The starting design is an antibody Fv set against the DNA-binding domain of a methylated-DNA-[protein]-cysteine S-methyltransferase. All structures and changes in binding described here are predictions, with nothing measured. Numbering runs sequentially along each chain.

Target: MRADAAWLRRAVAAVVALVPPGRVVSYGDVAELLGVGPRQVGAIMAAGPEPGAAQLPWWRVTNAAGTLPVHLLDEAVAHWRAEGTTLRRDNRGVAIRTRRADLPALADAAEAMLGPLPGGTGLHRTDGSNT

Starting design: VH: EVQLVQSGPELKKPGASVKVSCKASGYTFSSRGINWVRQAPGQGLEWMGWIHTTFGQTTYADDFKGRFVFSLDTSVSTAYLQISSLKAEDTAVYYCERRRFPGNWGQGTLVTVSS VL: DIQVTQSPSSLSASVGDRVTITCITSTDVEDYLNWYQQKPGKVPKLLISGASTLQPGVPSRFSGSGSGTDFTLTISSLQPEDVATYYCLQYIDLPFTFGQGTKVEIK

Predicted complex (target, then binder):
Amino acid sequence: MRADAAWLRRAVAAVVALVPPGRVVSYGDVAELLGVGPRQVGAIMAAGPEPGAAQLPWWRVTNAAGTLPVHLLDEAVAHWRAEGTTLRRDNRGVAIRTRRADLPALADAAEAMLGPLPGGTGLHRTDGSNT
Amino acid sequence: EVQLVQSGPELKKPGASVKVSCKASGYTFSSRGINWVRQAPGQGLEWMGWIHTTFGQTTYADDFKGRFVFSLDTSVSTAYLQISSLKAEDTAVYYCERRRFPGNWGQGTLVTVSS
Amino acid sequence: DIQVTQSPSSLSASVGDRVTITCITSTDVEDYLNWYQQKPGKVPKLLISGASTLQPGVPSRFSGSGSGTDFTLTISSLQPEDVATYYCLQYIDLPFTFGQGTKVEIK
Repeated sequence: MRADAAWLRRAVAAVVALVPPGRVVSYGDVAELLGVGPRQVGAIMAAGPEPGAAQLPWWRVTNAAGTLPVHLLDEAVAHWRAEGTTLRRDNRGVAIRTRRADLPALADAAEAMLGPLPGGTGLHRTDGSNT
Repeated sequence: EVQLVQSGPELKKPGASVKVSCKASGYTFSSRGINWVRQAPGQGLEWMGWIHTTFGQTTYADDFKGRFVFSLDTSVSTAYLQISSLKAEDTAVYYCERRRFPGNWGQGTLVTVSS
Repeated sequence: DIQVTQSPSSLSASVGDRVTITCITSTDVEDYLNWYQQKPGKVPKLLISGASTLQPGVPSRFSGSGSGTDFTLTISSLQPEDVATYYCLQYIDLPFTFGQGTKVEIK
């Protein structure tokens, strides 16, 4: 049993959907949470939601500097302002150091929604909440 | 203060096994992955792989698939590296590391495999 | 796997010299590249993350530049305490990979 591309797309979507308004995570944060590389997360985000699925709050997922590709930036700034997300001084990104989502809480919510990763070589899950 | 404290040096014979521990403190263990890095004497750093502390997912670099096993005990915030069927070329310092912040390397565990 | 090639493998320079170390990756890693310093007998220390972000407590004589496949670590004025081996690491895709290292010594 193994994780597949369809599962990973759903997992990224679930994590992103759980990021609260006014908070952000980096591609690296999502990648670390799900045990994949940042490029995979970026590719999934760029592909967008499956047909018929709800749009994701894509502006809540940024690079490590708290910004996005230039062609998305005008729309993202509108979303950030609407949500009260603190912008960087240059107004070209979010203040990610202060607006990062609570990653432990996000991990717990994602696990509750997704369950453990599909079985595979070396996959283990230890239920050690608050230990 | 974030700390990763590893178990002490090991001297083993070929064919034996070893289990290196890496105890984390000063942060929420379940929210971060632990990387393992090898450094043979006089050599560079090798990324061995990663274990995810929330989902328990492991990734091994190709050279470390098989005899090298990562595991967790989240009740004591500890990651483990087990090496079975030890060979002389396994002689190295083994580091645990939490990426993204300075000072998040363990002090290293020297494993010496000698007949 | 993404190959990461450092150059030079070693160098020797005088105190005050400008030192440049390069990393070239086999594929585009954007800015997902770290630089580490390992002084003799010590554990590695992160100097620069994300290609160019200087870590707290790292002297300003260190800087990183580049994106994509070509990256540079610069020490603007080499000091005696900078004797170390320097490593880059790509972390855009698993498995993550280190460069081979560059040993820096004082003449």

VH sits over the target helix carrying Asp29, Glu32 and Leu33. VH Arg32 pairs with Glu32, VH Trp50 rests on Glu32 and Gly35, and VH Phe55 lies against target Leu33, Leu34, Glu111 and Leu117. VL covers the target from Val36 to Arg39, where VL Asp93 makes a salt bridge to the arginine.

With VL E30G in CDR-L1, predicted affinity decreases from the start. VL Glu30 has no stable target contact, yet the glycine variant cannot be placed reliably. Glycine may loosen the loop, but the contacts offer no explanation.

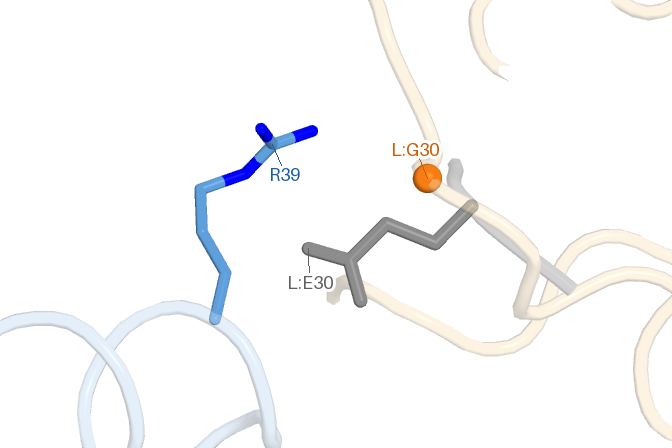
VL E30G near target Arg39, with the old side chain gray, the new one orange and target residues blue. Each close-up shows one of several predicted models, with close polar atoms joined by dashes; a bond that most other predictions lack is treated as absent in the text.

Modeling suggests that upon VH R100M, in CDR-H3, the binder gains affinity, making this the best design so far. The arginine pairs with target Asp29 but also lies near the target's own Arg100. Methionine makes no persistent contact here, so relief of that repulsion probably outweighs the lost salt bridge.

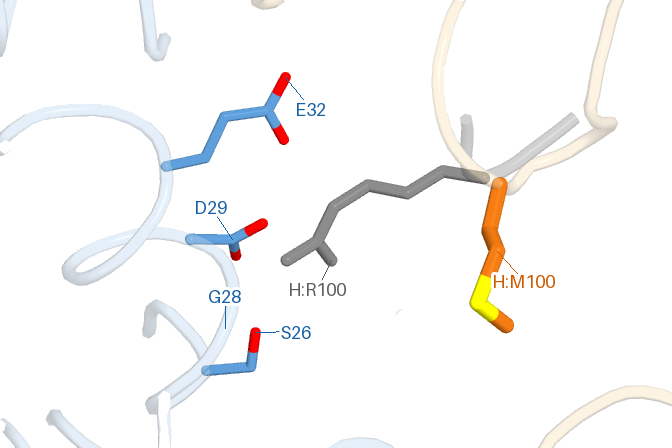
VH R100M with target Ser26, Gly28, Asp29 and Glu32.

The VH R32N variant comes out far behind in predicted affinity. In the best design so far, this CDR-H1 arginine only grazes target Leu103, but with asparagine no dependable binding mode emerges. Its earlier pairing with target Glu32 suggests that a long, positive side chain is useful here.

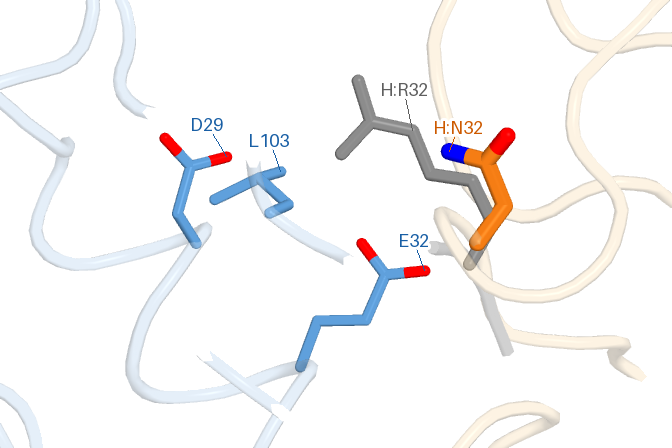
VH R32N, laid onto the earlier design's pose, with target Asp29, Glu32 and Leu103.

Following VH T59I in CDR-H2, computed affinity decreases sharply. The threonine has no lasting hold on the target, so the contacts do not explain why the isoleucine variant fails to dock convincingly.

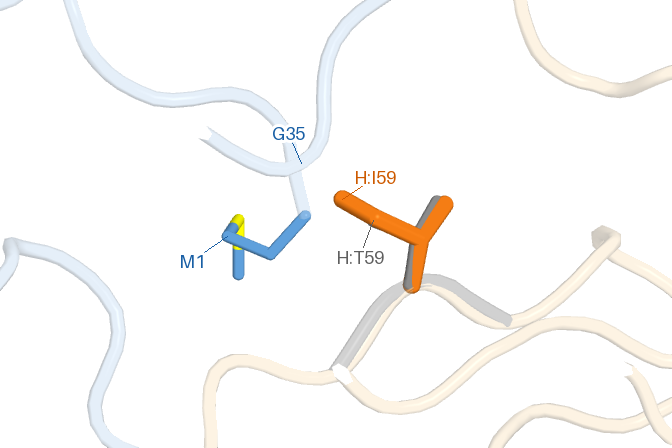
VH T59I, laid onto the earlier design's pose, with target Met1 and Gly35.

Upon VH S30N and G33A, the modeled binder gains affinity, and both are kept. Asn30 hydrogen-bonds to target Asp108, where serine had no regular partner. Ala33 packs against target Glu32 and hydrogen-bonds to it through its backbone, where glycine only brushed it. The Fv also shifts, bringing VH Phe101 onto target Arg100. Either substitution could be responsible.

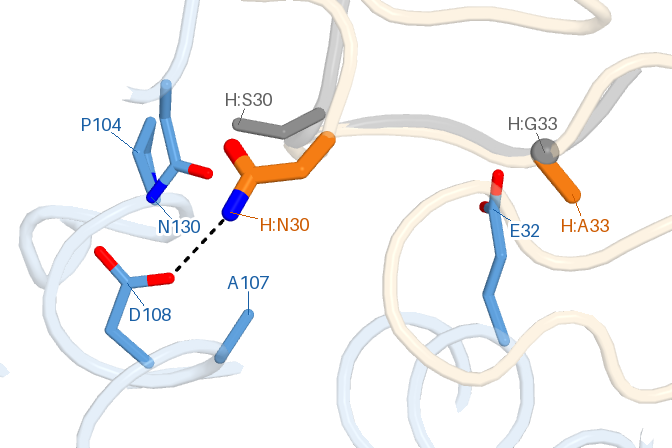
VH S30N and G33A with target Glu32, Pro104, Ala107 and Asp108.

The variant with VH N30T and G56A comes out behind the best design so far in predicted affinity. Thr30 gives up the hydrogen bond to target Asp108, and position 56 only skims the target with either residue. As the Fv moves, VH Ala33 and Thr54 lose their packing on target Glu32 and Ala107, which may add to the cost.

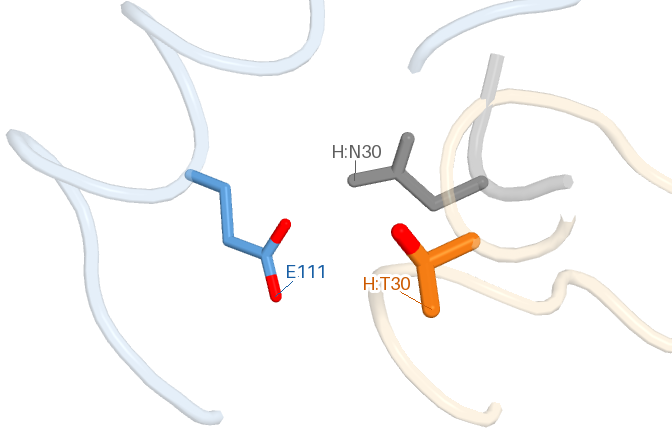
VH N30T near target Glu111, with the old binder laid onto the new pose.

With VH T28I and R32K, expected affinity decreases. Thr28 rests on target Pro104, and Arg32 by now forms salt bridges to target Asp29 and Glu32; neither replacement holds a contact. VH Asn30 also lets go of Asp108, despite new packing from CDR-H3. Lysine keeps the charge but apparently cannot stand in for arginine's broad guanidinium group, though T28I may share the blame.

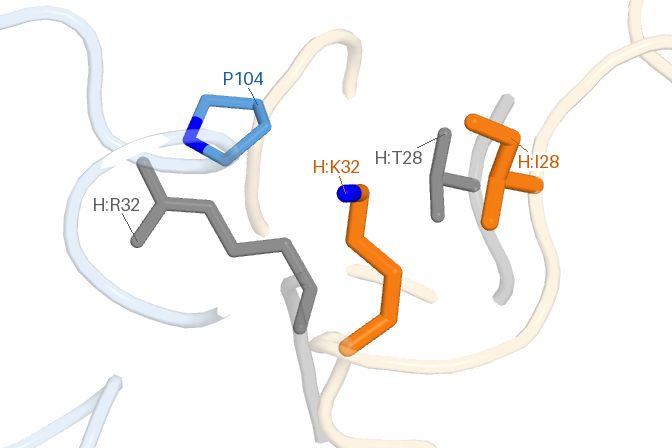
VH R32K and T28I near target Pro104, with the old binder laid onto the new pose.

Modeling suggests that upon VL Y91I and I92E, in CDR-L3, the binder loses much of its affinity. Tyr91 is only at the edge of target Pro38, while Ile92 packs on target Arg39 and shares a main-chain hydrogen bond with it. Glutamate might seem a natural partner for arginine, but the variant has no trustworthy placement. Either change could distort the loop.

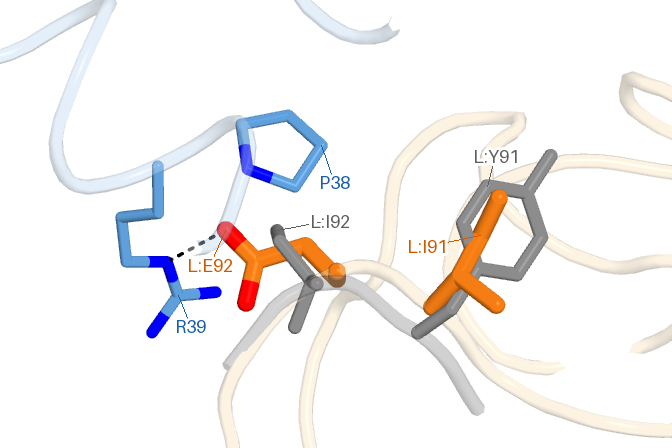
VL Y91I and I92E with target Pro38 and Arg39.

The VH Y27S and F55I variant comes out far behind in computed affinity. Position 27 has no consistent contact with either residue. Phe55 spans target Leu33, Ala110, Glu111 and Leu117, whereas isoleucine reaches only Leu117, so it probably underfills this largely nonpolar patch. The Fv shifts and CDR-H1 loses contacts too, possibly because Tyr27 supports that loop.

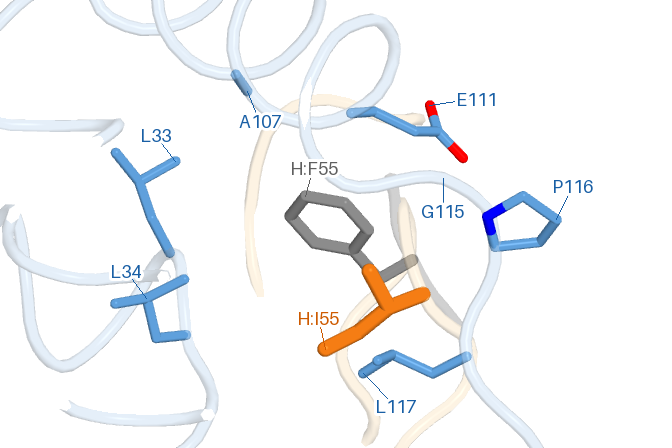
VH F55I with target Leu33, Leu34, Glu111 and Leu117.

Following VH Y27H and F101L, predicted affinity decreases. Position 27 again stays out of contact, and Leu101 loses the ring's packing on target Arg100. In the altered orientation VH Met100 gains packing, but CDR-H1 loses its links to target Asp29, Pro104 and Asp108, which plausibly costs more.

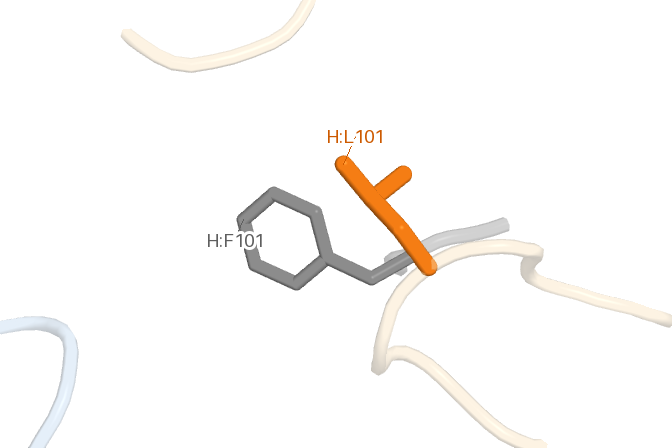
VH F101L, with the old binder laid onto the new pose and no target residue close enough to draw.

Upon VH F29L and F55Q, the modeled binder loses a great deal of affinity. Neither residue at 29 engages the target. Gln55 packs on target Leu117 and hydrogen-bonds to its backbone, but abandons the rest of the patch. The Fv shifts, gaining VL contacts while CDR-H1 releases target Pro104 and Asp29. This again argues for a broad ring at 55, although F29L could also unsettle CDR-H1.

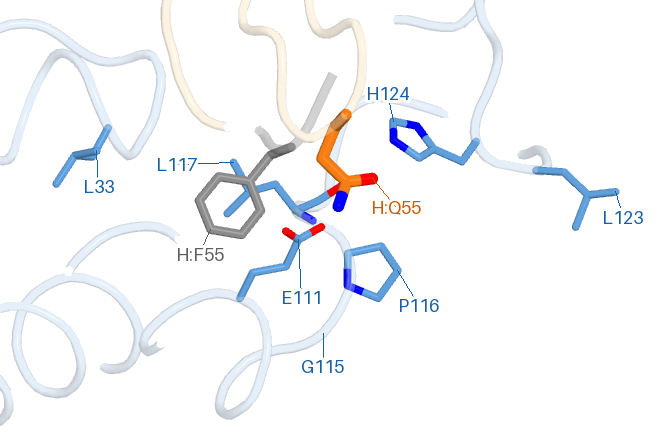
VH F55Q with target Leu33, Glu111, Pro116 and Leu117.

The variant with VH N30T and F101Y comes out behind in predicted affinity. Tyrosine preserves the packing on target Arg100, and VH Gln57 picks up target Gly120, but Thr30 again loses the bond to Asp108. That loss is the likelier cause, though N30T is never tested alone.

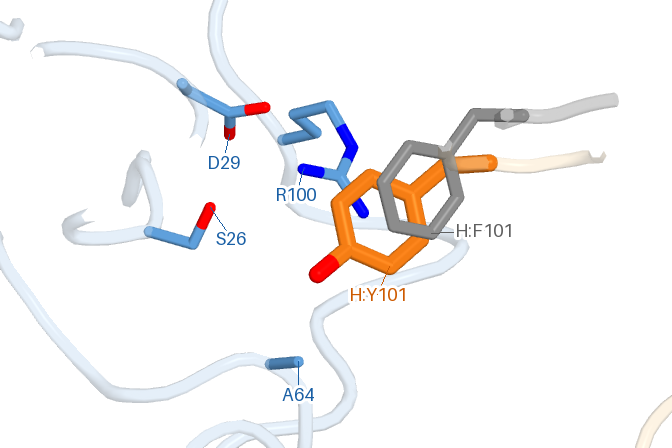
VH F101Y with target Ser26, Asp29, Ala64 and Arg100.

With VH R99G, computed affinity increases, and this becomes the best design so far. Arg99 forms a salt bridge to target Glu32, which glycine hardly reaches. The Fv resettles, however: VH Met100 packs onto target Ala31 and Glu32, while VH Arg32 and Phe101 draw away from target Arg100. Removing a bulky side chain seems to let methionine seat against the helix.

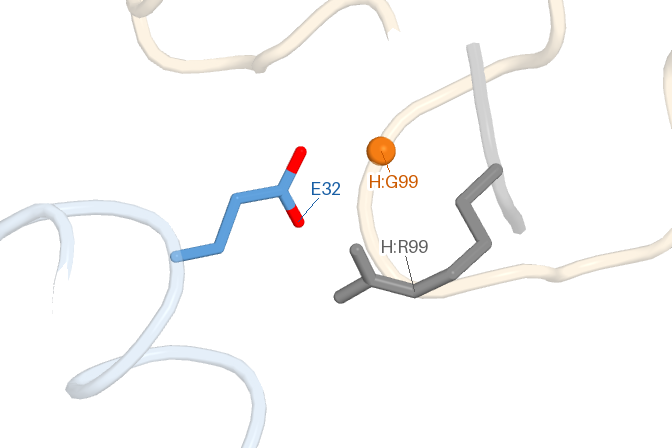
VH R99G with target Glu32.

Modeling suggests that upon VH P102L and VL D28F the binder gains affinity, and both are carried forward. Position 102 has no steady contact either way, and VL Phe28 keeps the main-chain hydrogen bond to target Arg39. The effect looks indirect and cannot be assigned to either substitution. As the Fv shifts, VH Phe55 reaches target Leu114, VH His52 trades a hydrogen bond to target Glu32 for packing, and VH Arg32 nears target Arg100 again.

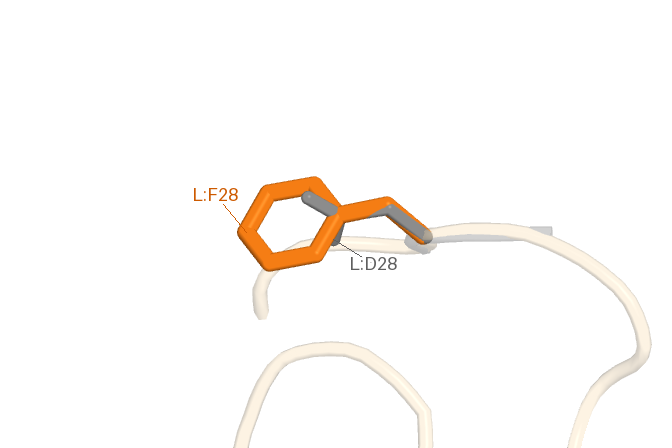
VL D28F, with no target residue close enough to draw.

The VH T53D variant comes out about even in predicted affinity and is not kept. Threonine just brushes target Leu123; aspartate lies against target Arg125 without forming a salt bridge, and VH Thr54 gains packing on target Glu111. These additions seem to count for little.

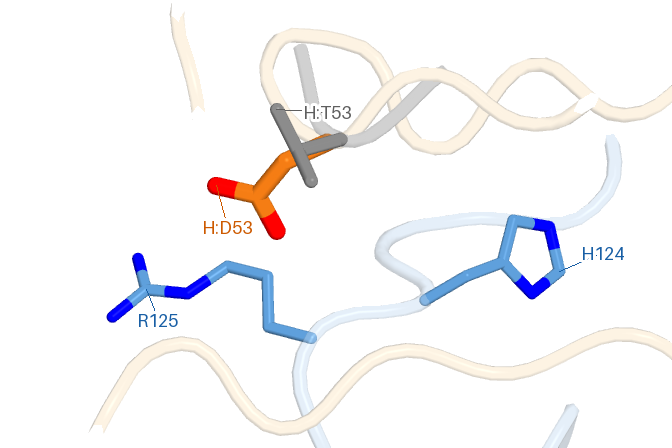
VH T53D with target His124 and Arg125.

The best design overall carries VH S30N, G33A, R99G, R100M and P102L with VL D28F. Its interface is modeled with confidence, and its predicted binding is far better than at the start.

Final design: VH: EVQLVQSGPELKKPGASVKVSCKASGYTFNSRAINWVRQAPGQGLEWMGWIHTTFGQTTYADDFKGRFVFSLDTSVSTAYLQISSLKAEDTAVYYCERGMFLGNWGQGTLVTVSS VL: DIQVTQSPSSLSASVGDRVTITCITSTFVEDYLNWYQQKPGKVPKLLISGASTLQPGVPSRFSGSGSGTDFTLTISSLQPEDVATYYCLQYIDLPFTFGQGTKVEIK

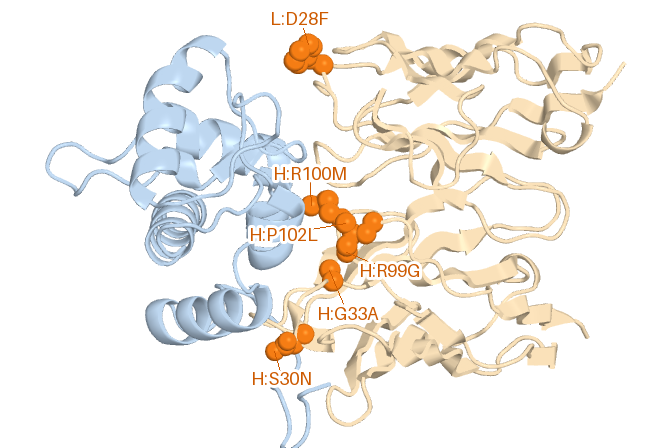
The whole final complex, target pale blue and binder pale orange, with side chains that differ from the start as orange spheres.

The predictions favor a binder that wraps the target helix around Glu32. That means arginine at VH 32 for Asp29 and Glu32, close packing from VH Ala33, Trp50 and His52, and an uncharged methionine at VH 100, with glycine at 99 apparently giving it room. VH 55 seems to need a broad aromatic side chain for the patch around target Leu33, Leu114 and Leu117. Asparagine looks preferable to threonine at VH 30, although its bond to Asp108 is not among the final contacts. VL holds target Val36 to Arg39 through the nonpolar surfaces of Tyr32, Ile92 and Leu94, main-chain hydrogen bonds and the Asp93 salt bridge.

The models argue against arginine at VH 99 or 100, even when it makes a salt bridge, and against smaller side chains at VH 32 or 55. They also warn against treating a residue without contacts as free to change, since VL E30G and VH T59I each cost the design a reliable binding mode.